# A nanobody against a predicted ribosomal protein from Clostridium

The nanobody covers a surface of this predicted Clostridium ribosomal protein made of an exposed strand edge, neighboring helices and the C-terminal tail. Aromatic and aliphatic side chains lie across it, interspersed with lysines. All structures and binding effects described here, however reasonable, are computed rather than measured.

Target sequence: MKNKFLGFIGLIKRAGKLLEGYNICEEKIKKNKVYFIVMCHDISENTWNKFLNYSNKYKIPIAKLSYSKEELGNAIGTKEIKVVGVADKNMGKKLYDLWQKEEKL

Starting nanobody: EVQLVESGGGLVKPGGSLRLSCAASGFDFDFTAAAWFRQAPGKEREFVSAIRGERKTLYADSVKGRFTISRDNAKNSLYLQMNSLRAEDTAVYYCARSFNLQGLSRPELLAYWGQGTLVTVSS

In silico complex, binder last:
């Protein structure tokens, strides 16, 4: 029940540091105001490749999650969401640490 | 402005050891994933080892038990300890880094590469 990763995303939102959706993440990554971007497992190849190019250009880590757009959306009180970003360096590091504990290399 | 510089290569006899280093500059490595690849003459680059975070490591079967990857985030450095070296380990060794945190054994997914350091294992 207690998914620390999804729970922490909810905490990031309550702290006002969560970027919710494609457009805001795209805008803020170009301004170097994003520290980690994660995308749902059912993200389209085109969207993934777009953020991969941004990731390489702006040096911002990205990951594709094992959670569906619905699971990710539920963590932040919406029906679904495909892309979220973290606008705080320390919270981005924490979310990365939680993610990597769950993910094989 | 991102730079990766390998060092520590050289000539060593079979059974010997070398430690490769990769110094990075131009970005904060705390969030990156890192890998070593190698390329022998006339062959394609092949995966050697990868690390994400402090503990998530992966090794090619041909080097398991002989090579150890590590990183030092405070020094922005990646290391490869190579023990029990064999003639077939002769290659140019490359460090690579990516902000894409997945797929590290696939060289096409790695964004940043060093120039390489030559390791020659010969009598």
């Amino acid at each position: 029940m207690k998914n620390k990763f999804l729970g922490f995303i909810g905490l990031i939102k309550r702290a006002g540091k969560l970027l919710e959706g494609y457009n805001i993440c795209e805008e803020k990554i170009k301004k170097n105001k994003v520290y980690f971007i994660v995308m749902c497992h059912d993200i389209s190849e085109n969207t993934w490749n777009k953020f991969l190019n941004y990731s390489n250009k702006y040096k911002i880590p990205i990951a594709k999650l094992s959670y569906s757009k619905e699971e990710l959306g539920n963590a932040i009180g919406t029906k679904e969401i495909k892309v979220v970003g973290v606008a705080d360096k320390n919270m981005g590091k924490k979310l990365y640490d939680l993610w990597q504990k769950e993910e094989k290399l | 402005e991102v730079q990766l510089v390998e060092s520590g290569g050289g000539l060593v006899k079979p059974g010997g050891s070398l430690r490769l280093s990769c110094a990075a500059s131009g970005f904060d490595f705390d969030f990156t994933a890192a890998a070593w690849f190698r390329q022998a003459p006339g062959k394609e680059r092949e995966f050697v080892s990868a690390i994400r975070g402090e503990r998530k490591t992966l090794y090619a079967d041909s080097v398991k038990g002989r090579f150890t990857i590590s990183r030092d985030n405070a020094k922005n450095s990646l290391y490869l300890q190579m023990n029990s070296l064999r003639a077939e380990d002769t290659a140019v060794y490359y460090c690579a880094r990516s902000f894409n945190l997945q797929g590290l054994s696939r060289p096409e997914l790695l964004a940043y590469w060093g120039q390489g350091t030559l390791v020659t294992v010969s009598s």

Numbering is sequential along each chain, not by an antibody scheme. Mutations are always in the binder, and each design is compared with its parent sequence, the best one so far.

## The strand edge and neighboring helices

F99->Y, in CDR3, leaves the modelled interaction about as strong as before. Either ring rests against target K59, I60 and P61 while its backbone hydrogen-bonds to that of target I62. The hydroxyl finds no partner, and although binder F29 gains contact with target P61, the parent sequence stays.

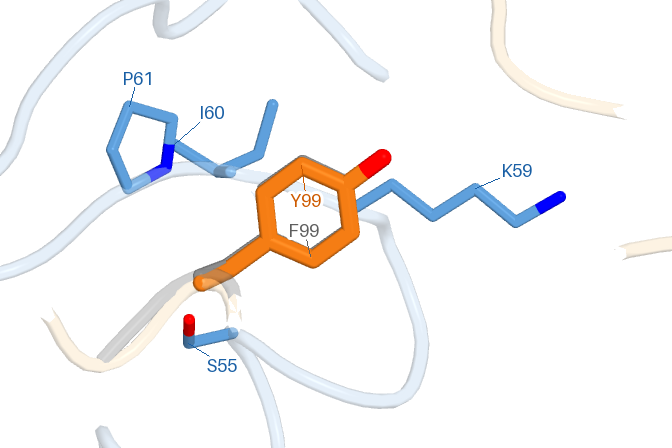
F99->Y beside target S55, K59, I60 and P61, with the old side chain gray, the new one orange and target residues blue. In every panel, a dashed line is a polar contact in that particular model; the discussion ignores those that don't recur across predictions.

R52->W, N100->I and Y112->T together are predicted to destabilize the complex. In the parent sequence, R52 of CDR2 lies against target Y96, W99 and L105 and hydrogen-bonds to the target E103 backbone. In CDR3, N100 touches target L52, and Y112 bonds to the target N56 backbone. Lost hydrogen bonds may be responsible, but the design has no reliable pose to inspect.

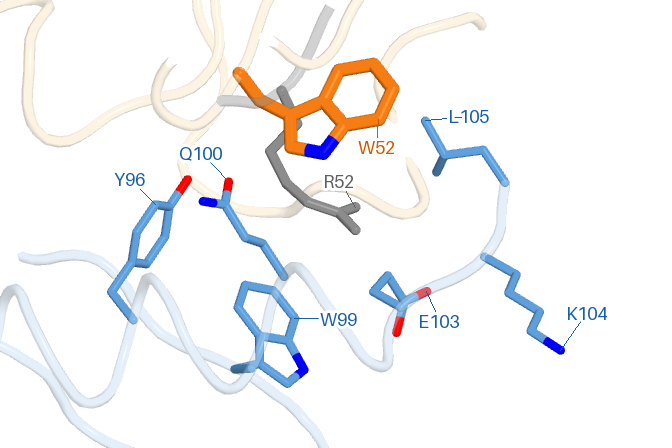
R52->W with target Y96, W99, E103 and L105.

F31->I, in CDR1, makes little difference to predicted stability. Phenylalanine reaches target P61, G92, K93 and Y96, whereas isoleucine reaches only P61, so the ring's broader coverage seems dispensable. The parent sequence is kept.

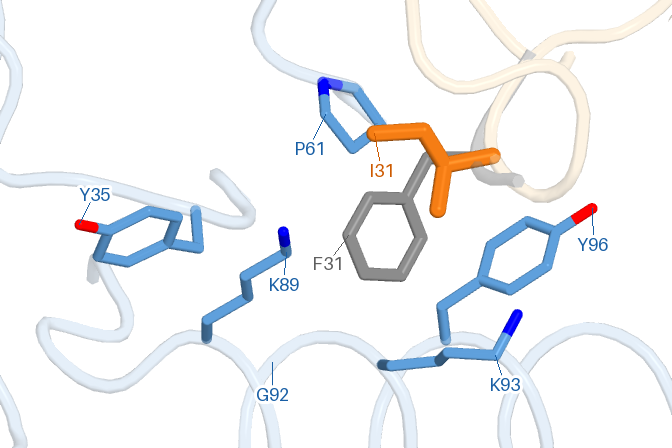
F31->I with target P61, G92, K93 and Y96.

## CDR1 and CDR2 at the last helix and tail

With T32->V, I51->L and G53->P, the modelled interaction gets much weaker. The original residues only graze the target: T32 at Y96, I51 at L105, and G53 at Y96 and Q100. The design cannot be placed confidently. Proline might distort CDR2, though its effect is not isolated.

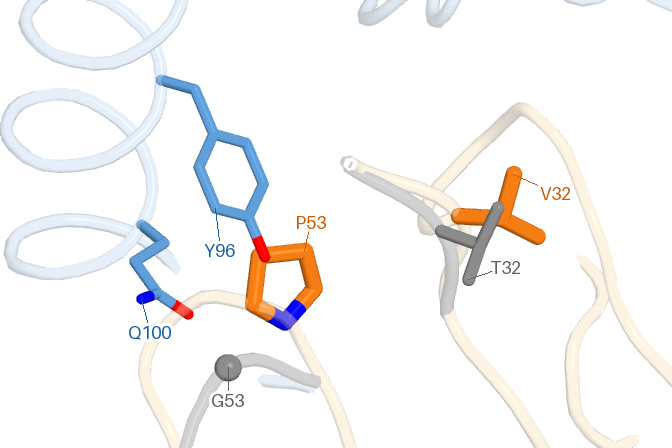
G53->P and T32->V laid onto the parent's pose, near target Y96 and Q100.

F31->I, K56->N and A111->D together are predicted to stabilize the complex, and this design becomes the parent sequence. Binder K56 hydrogen-bonds to the backbone of target Q100; asparagine keeps that bond and adds the backbones of target E103 and L105. Its short amide can both donate and accept hydrogen bonds, which plausibly suits the tail, although the credit cannot be divided. Binder I31 touches target P61 and K93. Binder D111, like alanine, touches target N56, whose bond to binder Y112 is lost.

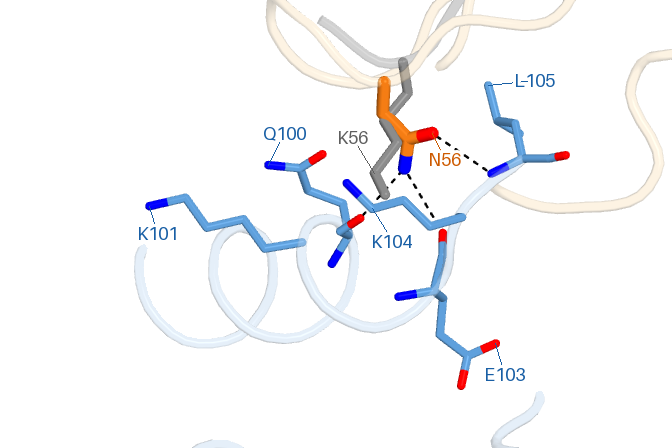
K56->N with target Q100, E103, K104 and L105.

T32->I, R52->S and L58->V make the modelled interaction much weaker, leaving no dependable pose. In the parent sequence, R52 and L58 both lean on target L105, R52 also bonds to the target E103 backbone, and T32 is peripheral. Shortening both CDR2 side chains probably withdraws support from the tail.

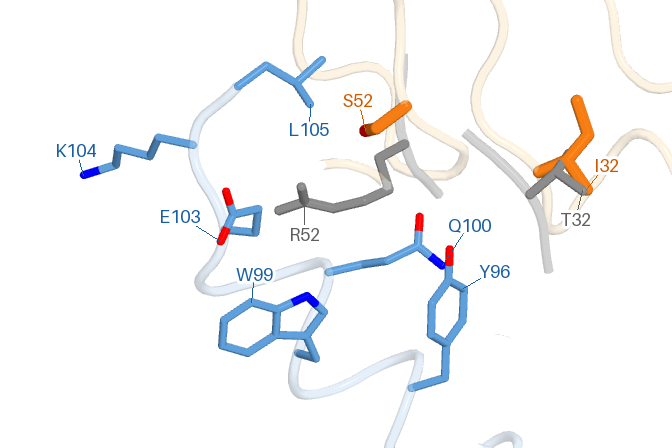
R52->S and T32->I with target Y96, W99, E103 and L105.

## The loops across the helices and strand

G26->E, G53->L and N100->V are predicted to destabilize the complex greatly. Binder G26 only brushes target K59, and G53 target Y96 and Q100, while N100 sits against target W48 and L52. The new arrangement is uncertain, but the glycines may permit backbone shapes or close approaches that larger residues cannot.

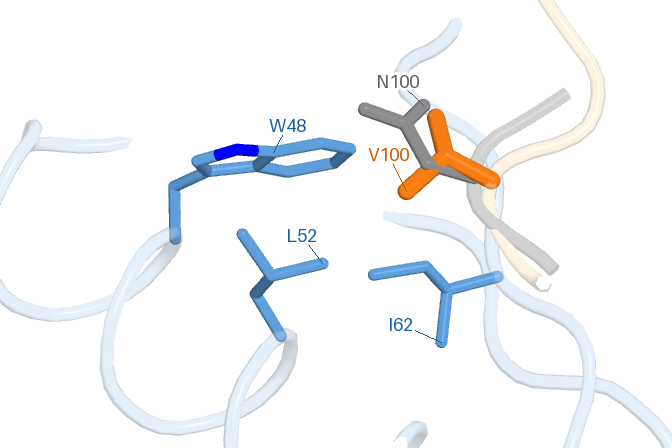
N100->V with target W48, L52 and I62.

The combination I31->R, N100->V and Q102->D weakens the modelled interaction sharply, and no trustworthy pose emerges. On the parent's geometry, arginine would bring positive charge near target K93. Aspartate would also lack the donor that binder Q102 may use in bonding to the target K64 backbone.

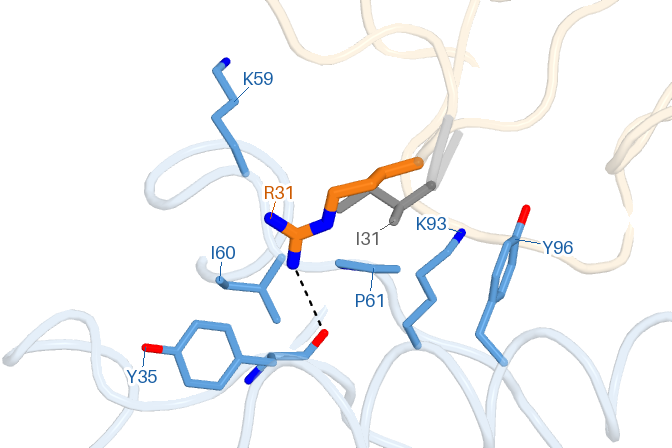
I31->R with target P61, K93 and Y96.

For I31->V, R52->T and N100->G, the prediction is a far less stable complex. Each mutation trims a contacting side chain: I31 at target P61 and K93, R52 at the last helix and tail, and N100 at target W48 and L52. Cumulative loss of packing is a reasonable guess, without a reliable pose to confirm it.

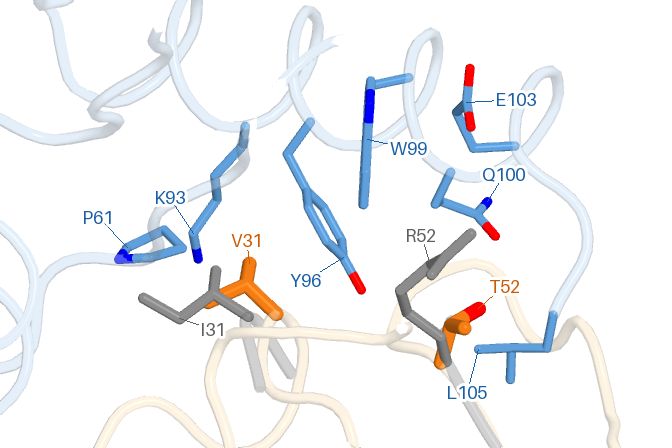
R52->T and I31->V laid onto the parent's pose, with target P61, K93, W99 and L105.

With I31->Y, T32->D and G53->W, the modelled interaction gets far weaker. Binder I31 already fits against target P61 and K93, while T32 and G53 skim target Y96. Large rings and a new charge may be hard to accommodate there, but the design's placement is unresolved.

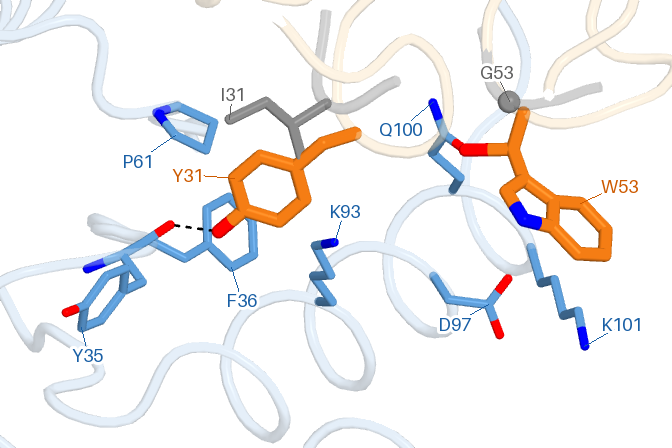
I31->Y and G53->W with target P61, K93, D97 and Q100.

F99->Y, Q102->N and L110->Y, all in CDR3, are predicted to stabilize the complex greatly, and all are carried forward. Binder Y99 keeps the phenylalanine's contacts. N102 retains the bond to the target K64 backbone and trades contact with target W99 for A63, while position 110 has no steady contact before or after. These modest differences do not explain the gain. Because F99->Y alone is neutral in the starting sequence, the other mutations or their combination probably matter.

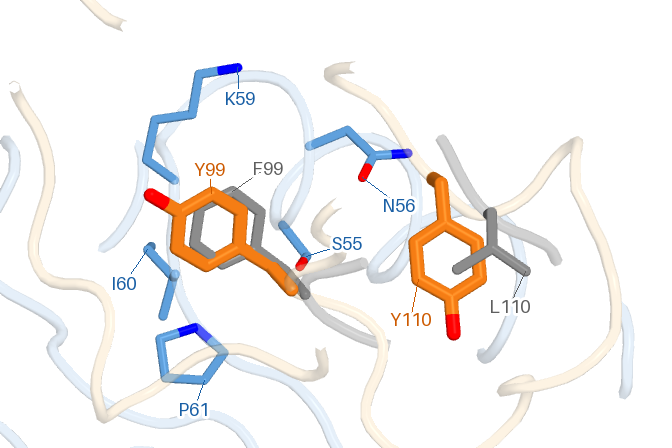
F99->Y and L110->Y with target S55, N56, K59, I60 and P61.

## Around the tail and the lysines

Binder N56->D is predicted to destabilize the complex. Aspartate still touches target K104 and L105 and bonds to the L105 backbone, but the bonds to target Q100 and E103 disappear. This single mutation suggests that the amide's donor matters, since a carboxylate cannot donate to backbone carbonyls. Elsewhere, binder D28 switches its salt bridge from target K93 to K89, and binder R52 leaves target Y96.

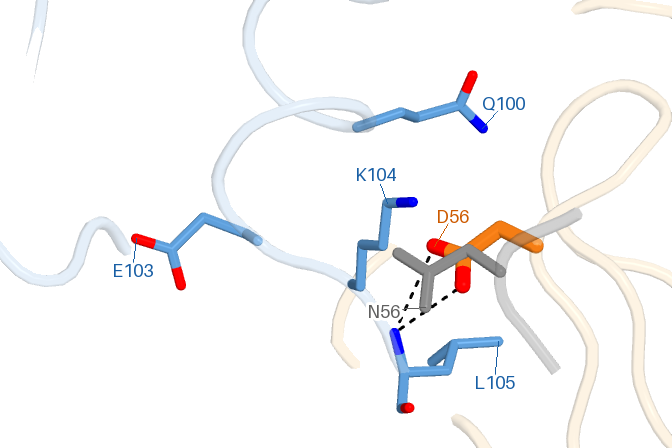
Binder N56->D with target Q100, E103, K104 and L105.

N56->V, T57->S and D111->E give a weaker modelled interaction. Valine has no polar side chain and keeps only contact with target L105, consistent with the tail favoring an amide. Position 57 stays marginal. Glutamate at 111 exchanges a salt bridge with target K59 for a hydrogen bond to target N56, and binder D28 and R52 also lose contacts, so several causes are possible.

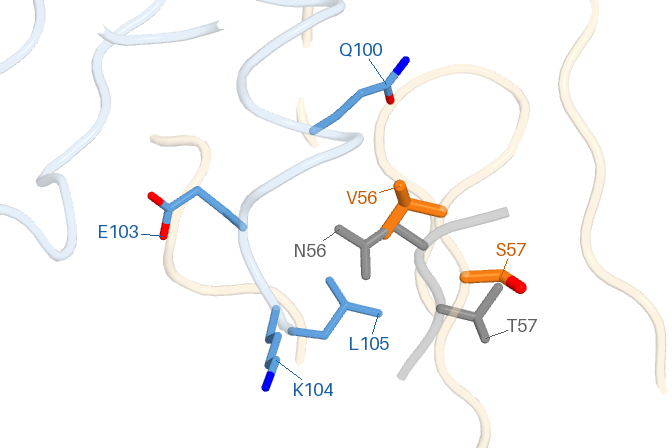
Binder N56->V and T57->S with target Q100, E103, K104 and L105.

R52->Q, Y99->G and D111->Y are predicted to destabilize the complex severely. They remove the arginine at the tail, the ring over target K59, I60 and P61, and the charge paired with target K59. With no credible pose, any of these losses could contribute.

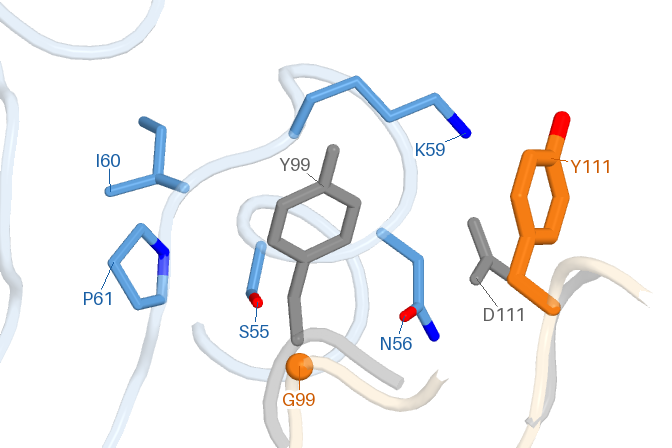
Y99->G and D111->Y laid onto the parent's pose, with target N56, K59, I60 and P61.

With R55->D, in CDR2, the modelled interaction gets stronger, and the mutation joins the parent sequence. Arginine has no steady target contact, whereas aspartate forms a salt bridge with target K104. Matching the tail's lysine with an opposite charge likely explains the gain, despite binder R52 losing contact with target Y96.

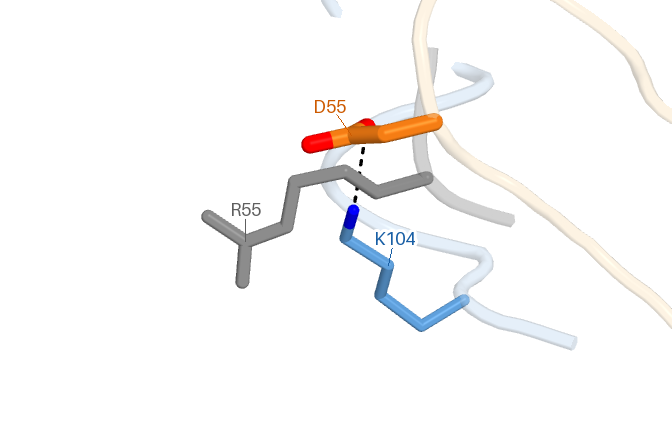
R55->D with target K104.

D55->G, N100->H and D111->S weaken the modelled interaction greatly. Glycine gives up the salt bridge with target K104, and binder N56 also loses touch with that lysine. Histidine still meets target W48 and L52, and serine hydrogen-bonds to target N56. A looser hold on the tail is a plausible part of the cost.

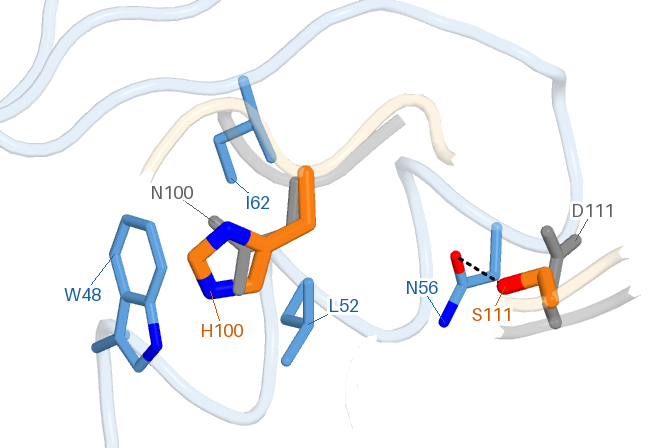
N100->H and D111->S with target W48, L52, N56 and I62.

For D28->T, G53->Y and D55->P, a large destabilization is predicted. Binder positions 28 and 30 lose salt bridges with target K93, and position 55 loses its bridge with target K104. Position 53 moves its backbone hydrogen bond from target Y96 to Q100, while binder R52 and N56 both release the target E103 backbone. Tyrosine's new packing against target Q100 apparently cannot compensate.

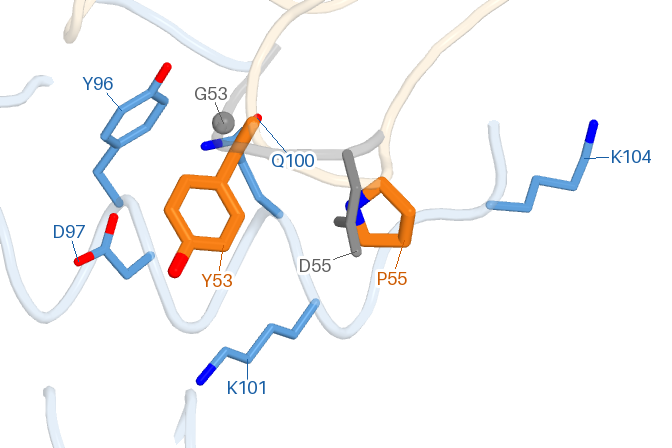
G53->Y and D55->P with target Y96, Q100 and K104.

## The margins of CDR1 and CDR3

F29->S leaves predicted stability essentially unchanged and is not carried forward. Serine touches target P61, where phenylalanine has no steady contact. Binder I31 also reaches target Y96, and binder R52 bonds to target Q100, so added contacts need not mean a stronger modelled interaction.

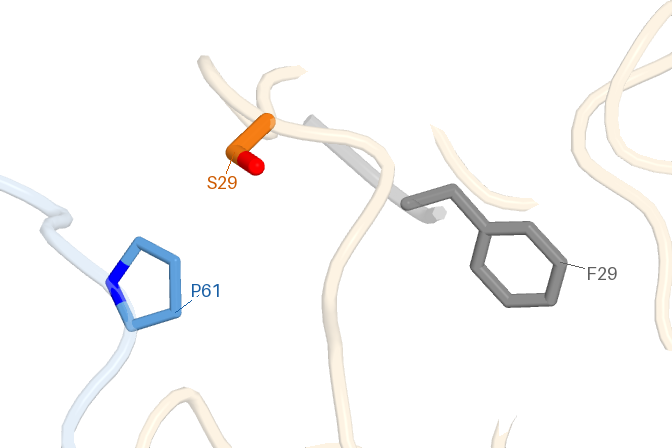
F29->S near target P61, with the old binder laid onto the new pose.

A34->M, S98->T and L109->V are predicted to stabilize the complex, and all are kept. None of the new residues contacts the target steadily; of the old, only L109 grazes target L52. Binder D55 loses its salt bridge with target K104, L101 its contact with target P61, and N102 its contact with target A63. The contacts do not explain this gain, though better packing within the nanobody is possible.

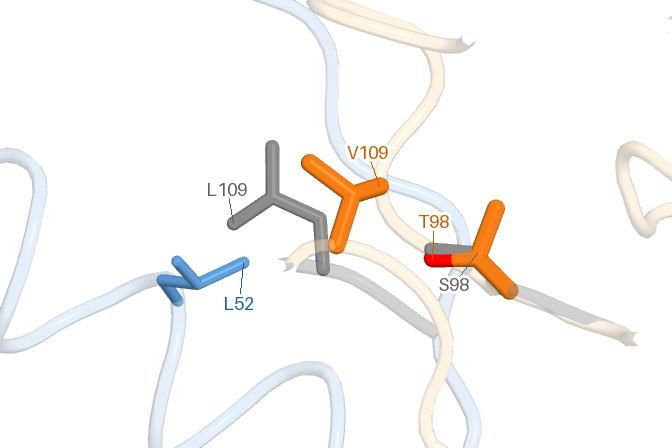
L109->V and S98->T with target L52.

## The whole interface

The design that adds A34->M, S98->T and L109->V is the best overall, with a confidently modelled interface and a much stronger predicted interaction than the start. It also inherits F31->I, R55->D, K56->N, F99->Y, Q102->N, L110->Y and A111->D.

Final nanobody: EVQLVESGGGLVKPGGSLRLSCAASGFDFDITAMAWFRQAPGKEREFVSAIRGEDNTLYADSVKGRFTISRDNAKNSLYLQMNSLRAEDTAVYYCARTYNLNGLSRPEVYDYWGQGTLVTVSS

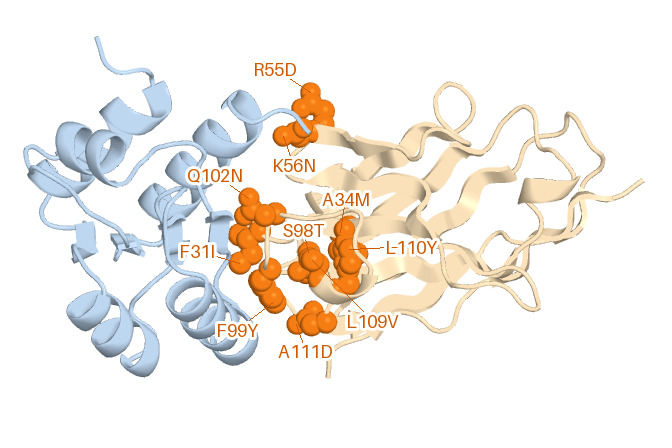
The final complex, with the target pale blue, the binder pale orange and side chains that differ from the start as orange spheres.

The predictions favor a CDR3 that pairs its backbone with target I62 through positions 99 and 101. Around that pairing, the best design has an aromatic ring at 99, asparagines at 100 and 102, and L101, never varied, among target F36, Y96 and W99. At the tail, they favor binder R52 and a short amide at 56 for bonding to the target backbone, with L58 against target L105. Aspartate is preferred to arginine at 55, although its salt bridge does not persist. In CDR1, D28 and D30 pair with target K93, and either isoleucine or phenylalanine serves at 31.

The predictions argue against aspartate at binder position 56, and probably valine too. Every design that replaces binder T32, R52, G53 or N100 also has a weaker modelled interaction, so these are best left in place, with the caveat that none is mutated alone.